Fitting a helical minibinder to hemerythrin

A greasy patch ringed by charges poses a double problem: a binder has to cover the nonpolar surface while accommodating the polar groups around it. This site on a hemerythrin from Desulfobulbaceae is such a surface, built from helices and a short loop.

The target sequence is: MGAIDELNAEHQAIEQMLRVLRVLGHRLRLGAAVPPAHVDSMMEFLDVFVDRCHHAKEEEHLFPALAAVGVRDRGGPLEALRNERQRGRELVGQLRAGLAKRATDPLGGGLAFAAAAEEYQGLMLLHMDKESGMLFAAADIRLSKETDRELSAAFARLEHERIGDGVHQRLHAAFDQMCTLYLS

The starting binder, 72 residues long, is: MSERDRLLEEFLRAVREKAAAIREEFKRTGDLDKFMEEMMELAGKREEFFRILREAGGDFSNLRDYVRRFKE

Predicted starting complex, target first:
């Protein structure tokens, strides 16, 4: 299913960048030099690629399509996943707070960033595993080829409207660069 | 291979086997609610495994017992 294959590819990218995030956290905790541009690119990836694009594709298009074929919207897995995303946004806020704290307390800010990074990585890896095992599996079995085409078209429109081609290209370049630099 | 790594591999293999069985039952019955319930339960067991692993501190007896019970 093309739409699910797209979301799976995005999960792989997120997993790699979560490994980068942990390395950045370790370096900042130890007071090691990290180019500010790399931290900025990571924060943009978490805000734009993950939350504004990937999760939006799922919540605005995939979840309704699954609800239409019987996946419970309230009191079930879709609600549980939405709650986890809210926690994820809170943790991204803690990453930013740690970065801001470094201006006056470099060690304390680095420790706060690293702690939030570890918790965010753990939350998101389990979150994506639930999606793959439950939602993507149900989609592969229950969604028609026509619904797949509609989802793929909706994902493309969302990317264009919410991100734009310049930002998308920048995120891909940052992904390639940072994975090469930090995951060797 | 360390005991930690052996237990992790053993657990993940068992998770994959249980997940595959749950998916095959879903294909056969079409019972979406049961499928979702069982997969959420499996996810909870996975979360519990990693919690025990984090708390182990080099003593894997509790993790070993958990993996044994999980496979039963």
């Amino acid at each position: 299913m093309g739409a699910i294959d797209e979301l799976n590819a995005e999960h792989q990218a997120i997993e790699q960048m979560l490994r980068v995030l942990r390395v950045l956290g370790h370096r900042l905790r130890l007071g090691a030099a990290v180019p500010p541009a790399h931290v900025d690119s990571m924060m943009e990836f978490l805000d734009v690629f993950v939350d504004r694009c990937h999760h939006a594709k799922e919540e605005e298009h995939l979840f309704p399509a699954l609800a239409a074929v019987g996946v419970r919207d309230r009191g079930g897995p879709l609600e549980a996943l939405r709650n986890e995303r809210q926690r994820g946004r809170e943790l991204v806020g803690q990453l930013r707070a740690g970065l801001a704290k470094r201006a006056t307390d470099p060690l304390g800010g680095g420790l706060a960033f690293a702690a939030a990074a570890e918790e965010y990585q753990g939350l998101m890896l389990l979150h994506m595993d639930k999606e793959s095992g439950m939602l993507f599996a149900a989609a592969d079995i229950r969604l028609s080829k026509e619904t797949d085409r509609e989802l793929s078209a909706a994902f493309a429109r969302l990317e264009h409207e919410r991100i734009g081609d310049g930002v998308h290209q920048r995120l891909h370049a940052a992904f390639d660069q940072m994975c090469t630099l930090y995951l060797s | 291979m360390s005991e930690r790594d052996r237990l992790l591999e053993e657990f993940l293999r068992a998770v994959r086997e249980k997940a595959a069985a749950i998916r095959e039952e879903f294909k056969r019955t079409g019972d979406l609610d049961k499928f979702m319930e069982e997969m959420m339960e499996l996810a909870g067991k996975r979360e519990e495994f990693f919690r025990i692993l984090r708390e182990a501190g080099g003593d894997f007896s509790n993790l070993r017992d958990y993996v044994r019970r999980f496979k039963e």

The binder's second helix lies across the target's V71, P77 and M134 and reaches the charged D129 and K130. Its first helix ends against the target's I141 and R142. All structures and effects described here come from comparing computed models, not from experiment. Each round alters the current lead, the best design so far.

Round 1 tries R23H/F26W in the first helix, giving a far poorer predicted binder. In the lead, R23 only grazes the target's A137, while F26 rests against I141 and R142. The variant has no reliable placement on the target. The larger tryptophan ring may not fit, though its effect cannot be separated from the histidine's.

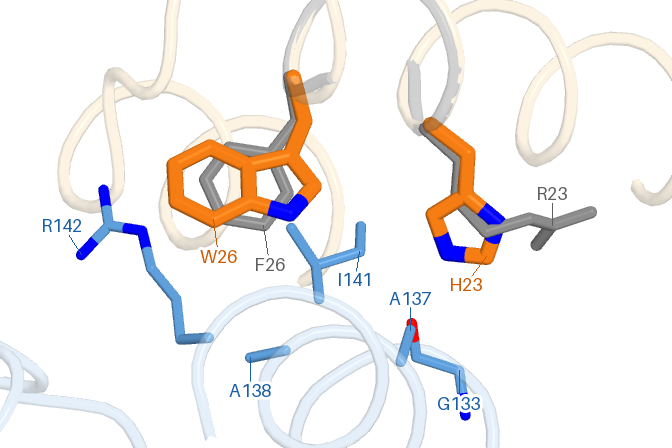
R23H/F26W laid onto the earlier pose near target A137, I141 and R142, with old side chains gray, new ones orange and target residues blue. The close-ups each come from a single predicted structure, whose polar contacts are dashed; the description keeps to bonds found in a majority of the models.

Round 2 makes L32F/M39Y, which falls far behind in the prediction. The binder's L32 sits against target G70, V71 and R142, and its M39 covers G133 and M134. Both swaps put rigid rings where aliphatic chains meet the target, so crowding is plausible, but the model settles on no clear binding mode.

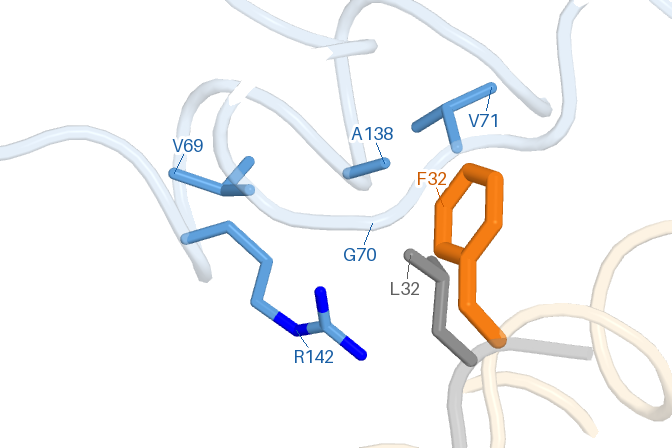
L32F beside target G70, V71 and R142.

In round 3, M36V/E47W ranks far lower. The binder's M36 reaches target V71, P77 and M134, a span that valine may be too short to cover. E47 lies near the like-charged E84 of the target, but also touches L126 and forms a salt bridge with K130, which tryptophan cannot do. The variant's position is too uncertain for new contacts to be read.

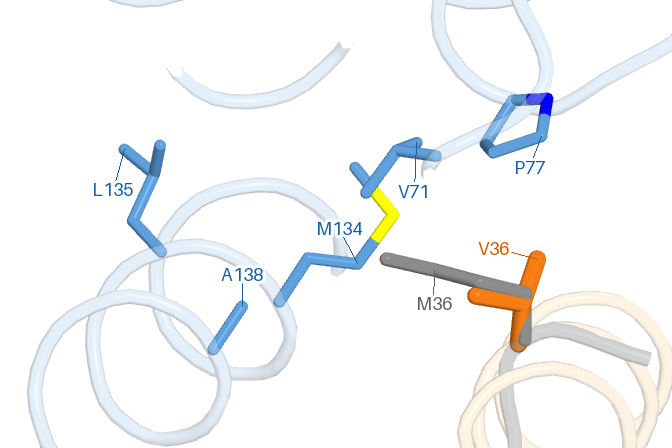
M36V among target V71, P77 and M134.

The swaps of round 4, M36F/R46D, are expected to hurt. F36 keeps the methionine's partners and adds target L135 and A138, and the binder's R23 settles against A137. D46 still touches L126 but loses the arginine's salt bridge to target D129, bringing an acid toward an acid. That charge reversal may outweigh the extra packing.

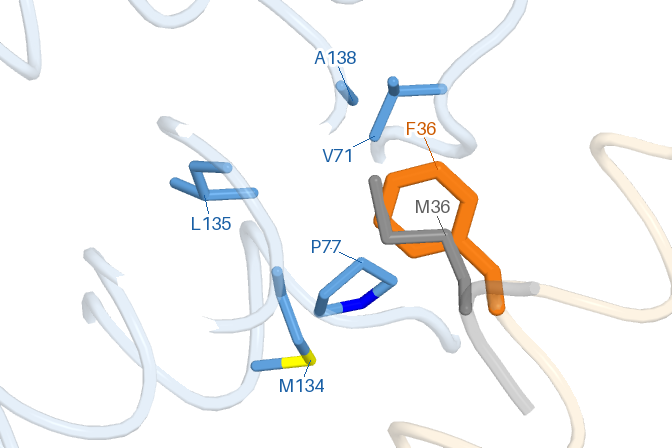
M36F with target V71, P77, M134, L135 and A138.

Round 5 introduces F35Y/M39V and yields a poorer predicted binder. Y35 meets target M134 as the phenylalanine does, but V39 gives up G133 and M134 for K130, and the binder adopts a different pose. A short, branched side chain may be unable to fill the space that methionine occupies.

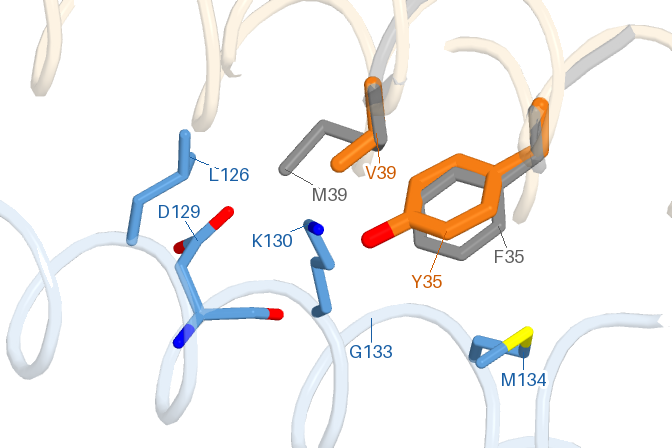
F35Y/M39V near target K130, G133 and M134, with the old binder laid onto the new pose.

Round 6, F26V/M39F, is predicted to destabilize the complex. V26 retains target I141 but no longer reaches R142. F39 has the same partners as methionine, G133 and M134, while the binder's L32 trades G70 for A138. Losing the ring at position 26 is a possible cause, although the stiffer residue at 39 could contribute.

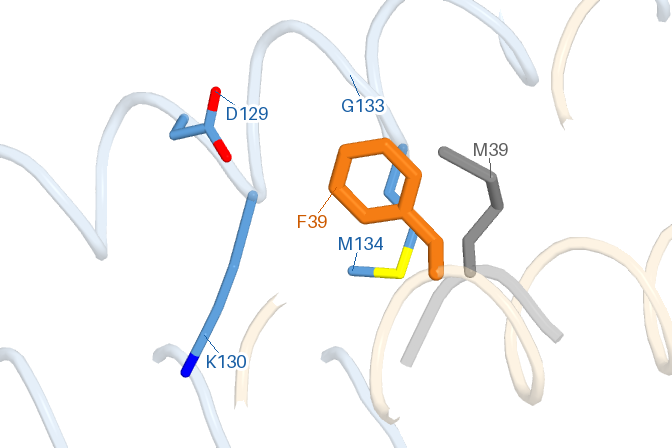
M39F beside target G133 and M134.

With M36L/M40Y in round 7, the design ranks much lower. Both binder methionines lie on target P77 and M134, with M36 also touching V71. Their replacements are branched or bulky and may conform less well to this surface, but no dependable complex emerges to show how. The starting design remains the lead.

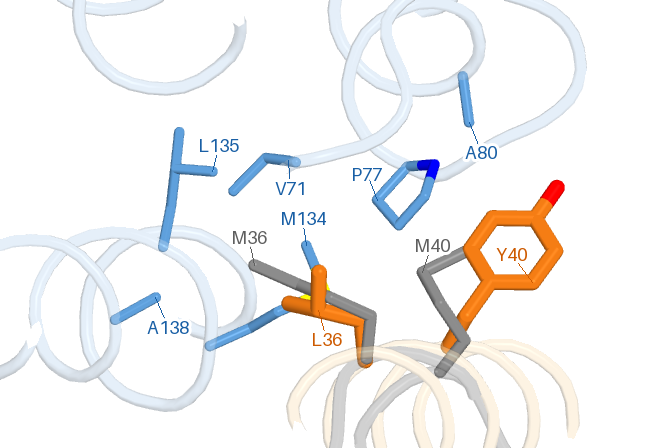
M36L/M40Y near target V71, P77 and M134.

Round 8 tests L32M/E37D, and the result is a better predicted binder. Like leucine, M32 lies against target G70 and V71, but here it reaches A138 in place of R142. Its longer, unbranched chain may follow the surface more easily. Position 37 has no persistent target contact before or after, although that does not rule out a contribution. Both swaps are carried forward.

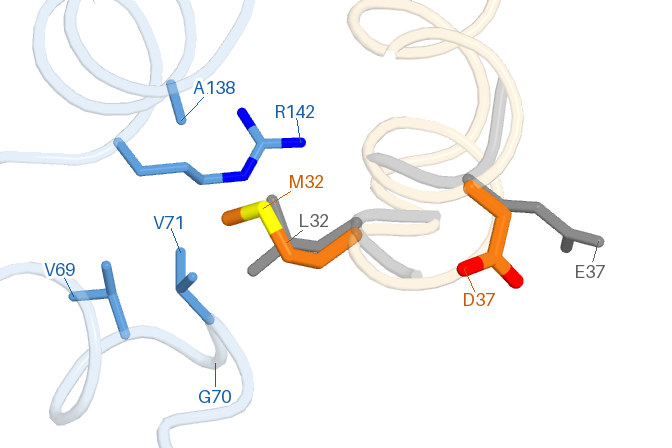
L32M/E37D, with target G70, V71, A138 and R142.

In round 9, M36Q/R46K comes out ahead in the prediction. Q36 leaves target M134, keeps V71 and P77, and now lies along R72, hydrogen bonding to the backbone of G70 and R72. Loops often expose backbone groups that an amide can satisfy and a methionine cannot. K46 preserves the salt bridge to D129 while letting go of L126.

Other binder residues gain partners too: D37 pairs with target R72, M40 touches K130, and F50 meets L126. The backbone hydrogen bonds are an attractive explanation, but neither swap is tested alone. Both join the current lead.

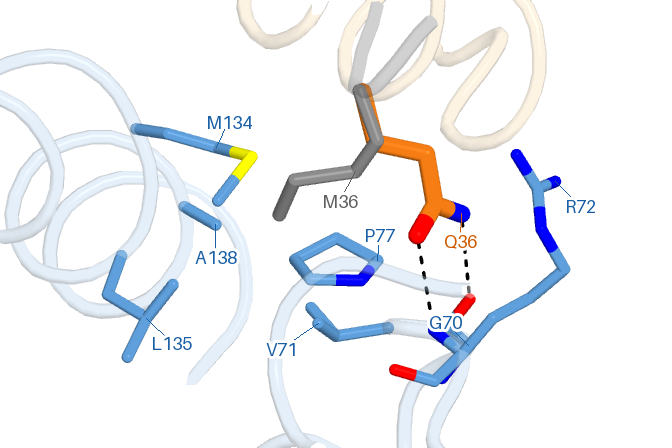
M36Q beside target G70, V71, R72 and P77.

Round 10 places F60Y/R68E in the third helix, and the prediction is essentially unchanged. Neither position maintains contact with the target in either design, which probably explains why even a charge reversal passes unnoticed. The swaps are not kept.

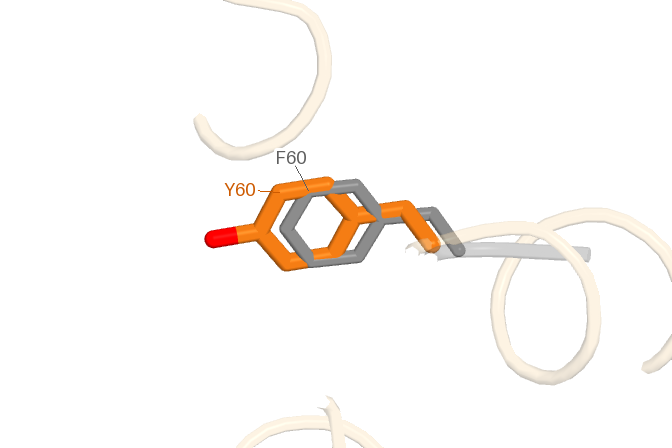
F60Y, with no target residue close enough to be drawn.

Round 11 combines F50Y/F60Y and ranks about level with the lead. Y50 rests on target L126 just as F50 does, and Y60 again has no lasting partner. The added hydroxyl groups seem to be tolerated without offering anything, and the lead stays as it is.

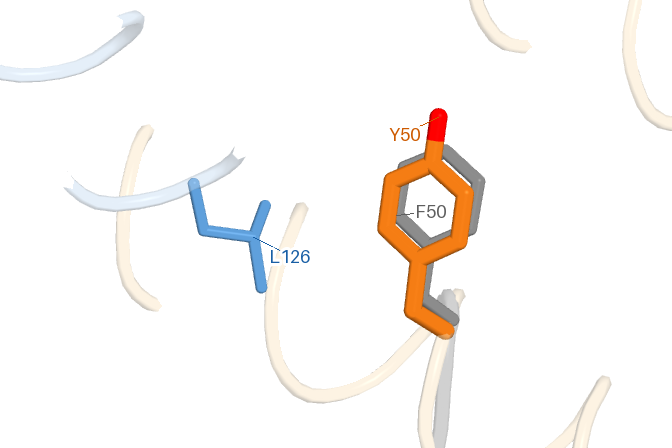
F50Y beside target L126.

Round 12 restores two starting residues with M32L/Q36M, and the design ranks lower. In the current lead, M32 touches target G70, V71, A138 and R142; leucine misses A138. M36 packs against M134 and L135 but forfeits the hydrogen bonds to the loop, and the binder's M40 loses K130. Since D37 and K46 are still present, this supports a role for M32, Q36 or both.

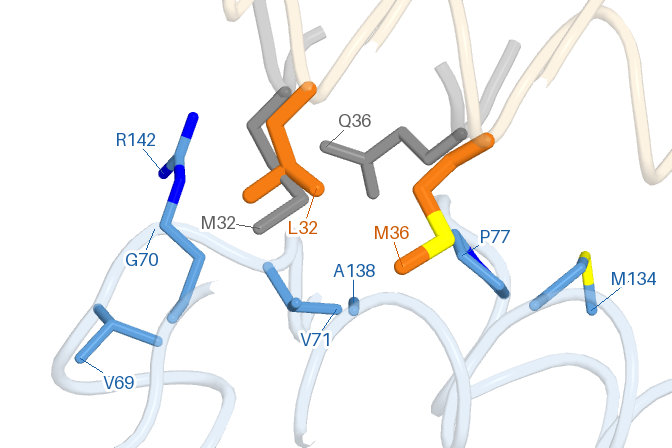
M32L/Q36M among target G70, V71, P77, M134 and A138.

The round 13 pair, M32V/F35I, is expected to hurt badly. It removes the binder's long reach from target G70 and V71 to A138 and R142, along with the ring that covers M134. Valine and isoleucine branch close to the backbone and may leave gaps, though the variant docks too uncertainly to confirm this.

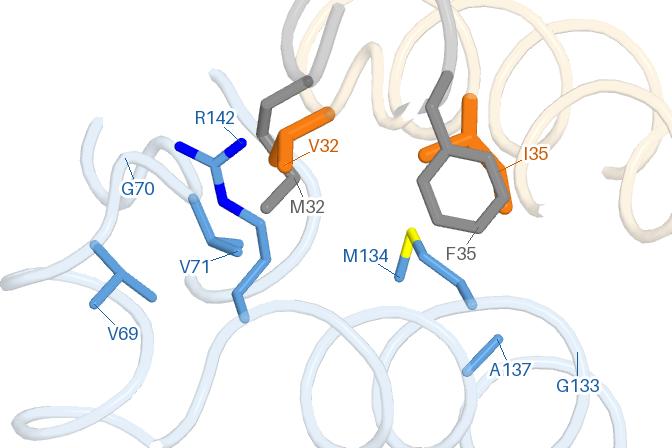
M32V/F35I near target G70, V71, M134 and R142.

In round 14, D33Y/M40F is a much poorer predicted binder. The lead's D33 forms a salt bridge with target R72, whereas Y33 merely leans on it. F40 touches A80 in place of the methionine's P77, K130 and M134, and the binder's Q36 stops packing against R72. Both a charge pair and central packing disappear, and either loss could matter.

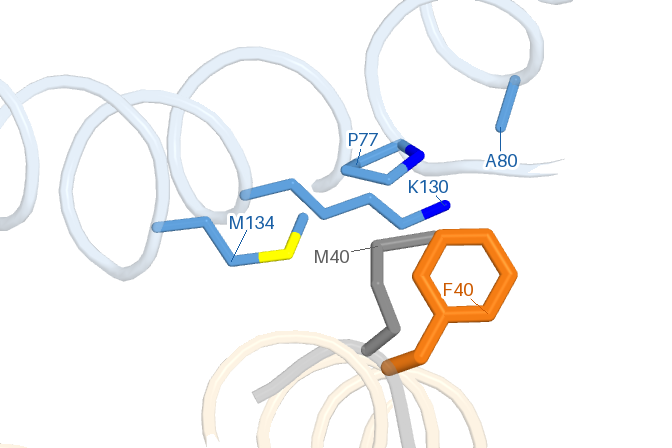
M40F with target P77, A80, K130 and M134.

Round 15 makes D37E/A43S, which comes out behind in the prediction. Although it keeps the negative charge, E37 does not sustain the aspartate's salt bridge with target R72, suggesting that side-chain length matters. S43 only brushes target K130, where alanine packs against it. A hydroxyl may suit the lysine's hydrocarbon stem less well than a plain methyl group.

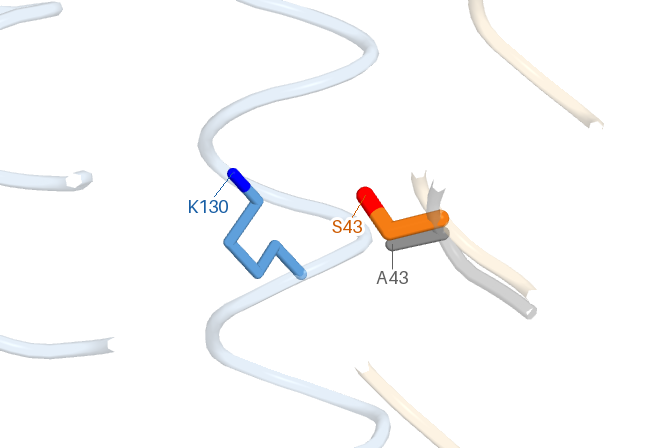
A43S beside target K130.

Round 16 brings G30E/A43R, predicted to destabilize the complex severely. In the binder's loop, E30 keeps the glycine's backbone hydrogen bond to target R142 and adds contact with I141. R43, however, places a positive charge near target K130. Binder F26, Q36 and M40 also lose their packing against R142, P77 and K130, respectively. Repulsion and bulk at position 43 are likely causes, though replacing a loop glycine may add strain.

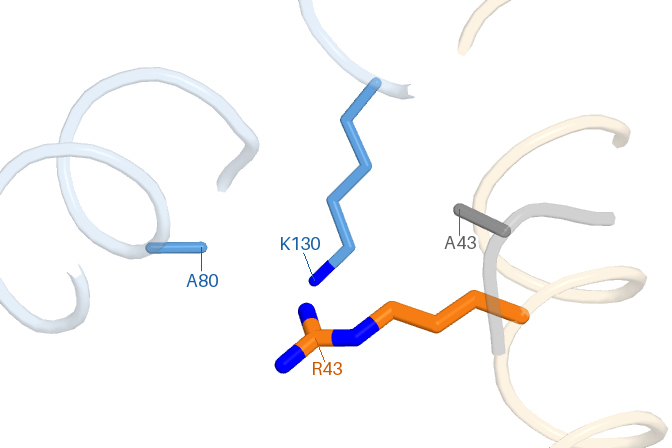
A43R near target A80 and K130.

The best design is the one from round 9, carrying L32M/M36Q/E37D/R46K. It ranks far above the start, and its interface is predicted with confidence.

Its sequence is: MSERDRLLEEFLRAVREKAAAIREEFKRTGDMDKFQDEMMELAGKKEEFFRILREAGGDFSNLRDYVRRFKE

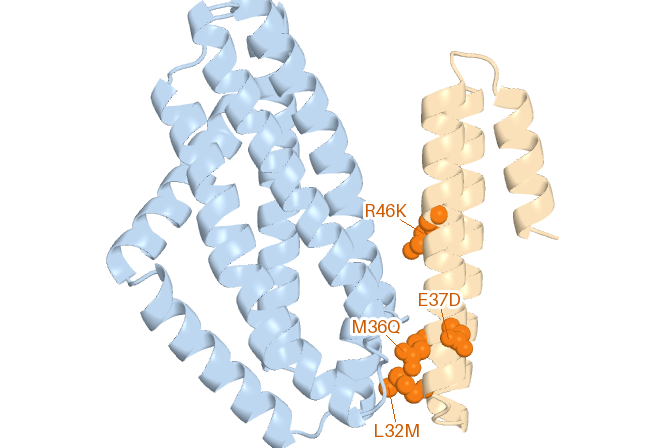
The final complex, with the target pale blue, the binder pale orange and side chains that differ from the start shown as orange spheres.

The predictions favor a binder whose second helix lays flexible nonpolar side chains over the target's greasy center. Methionine is preferred at binder position 32, against G70, V71 and A138, and at 39 and 40, around G133, M134 and P77. Phenylalanines at 26 and 35 cover target I141 and R142, and M134, respectively. The small, nonpolar A43 fits against K130, and position 50 accepts either phenylalanine or tyrosine over L126.

At the rim, the models favor matched polar groups: a binder glutamine at 36 for the target loop's backbone, aspartates at 33 and 37 for R72, a lysine at 46 for D129 and a glutamate at 47 for K130. The loop backbone at binder G30 hydrogen bonds to R142. Because the swaps come in pairs, these individual preferences remain inferences. On that footing, the predictions argue against rings or valine in place of the interface methionines, an acid facing D129, a base crowding K130, and the loss of the partners that hold R72.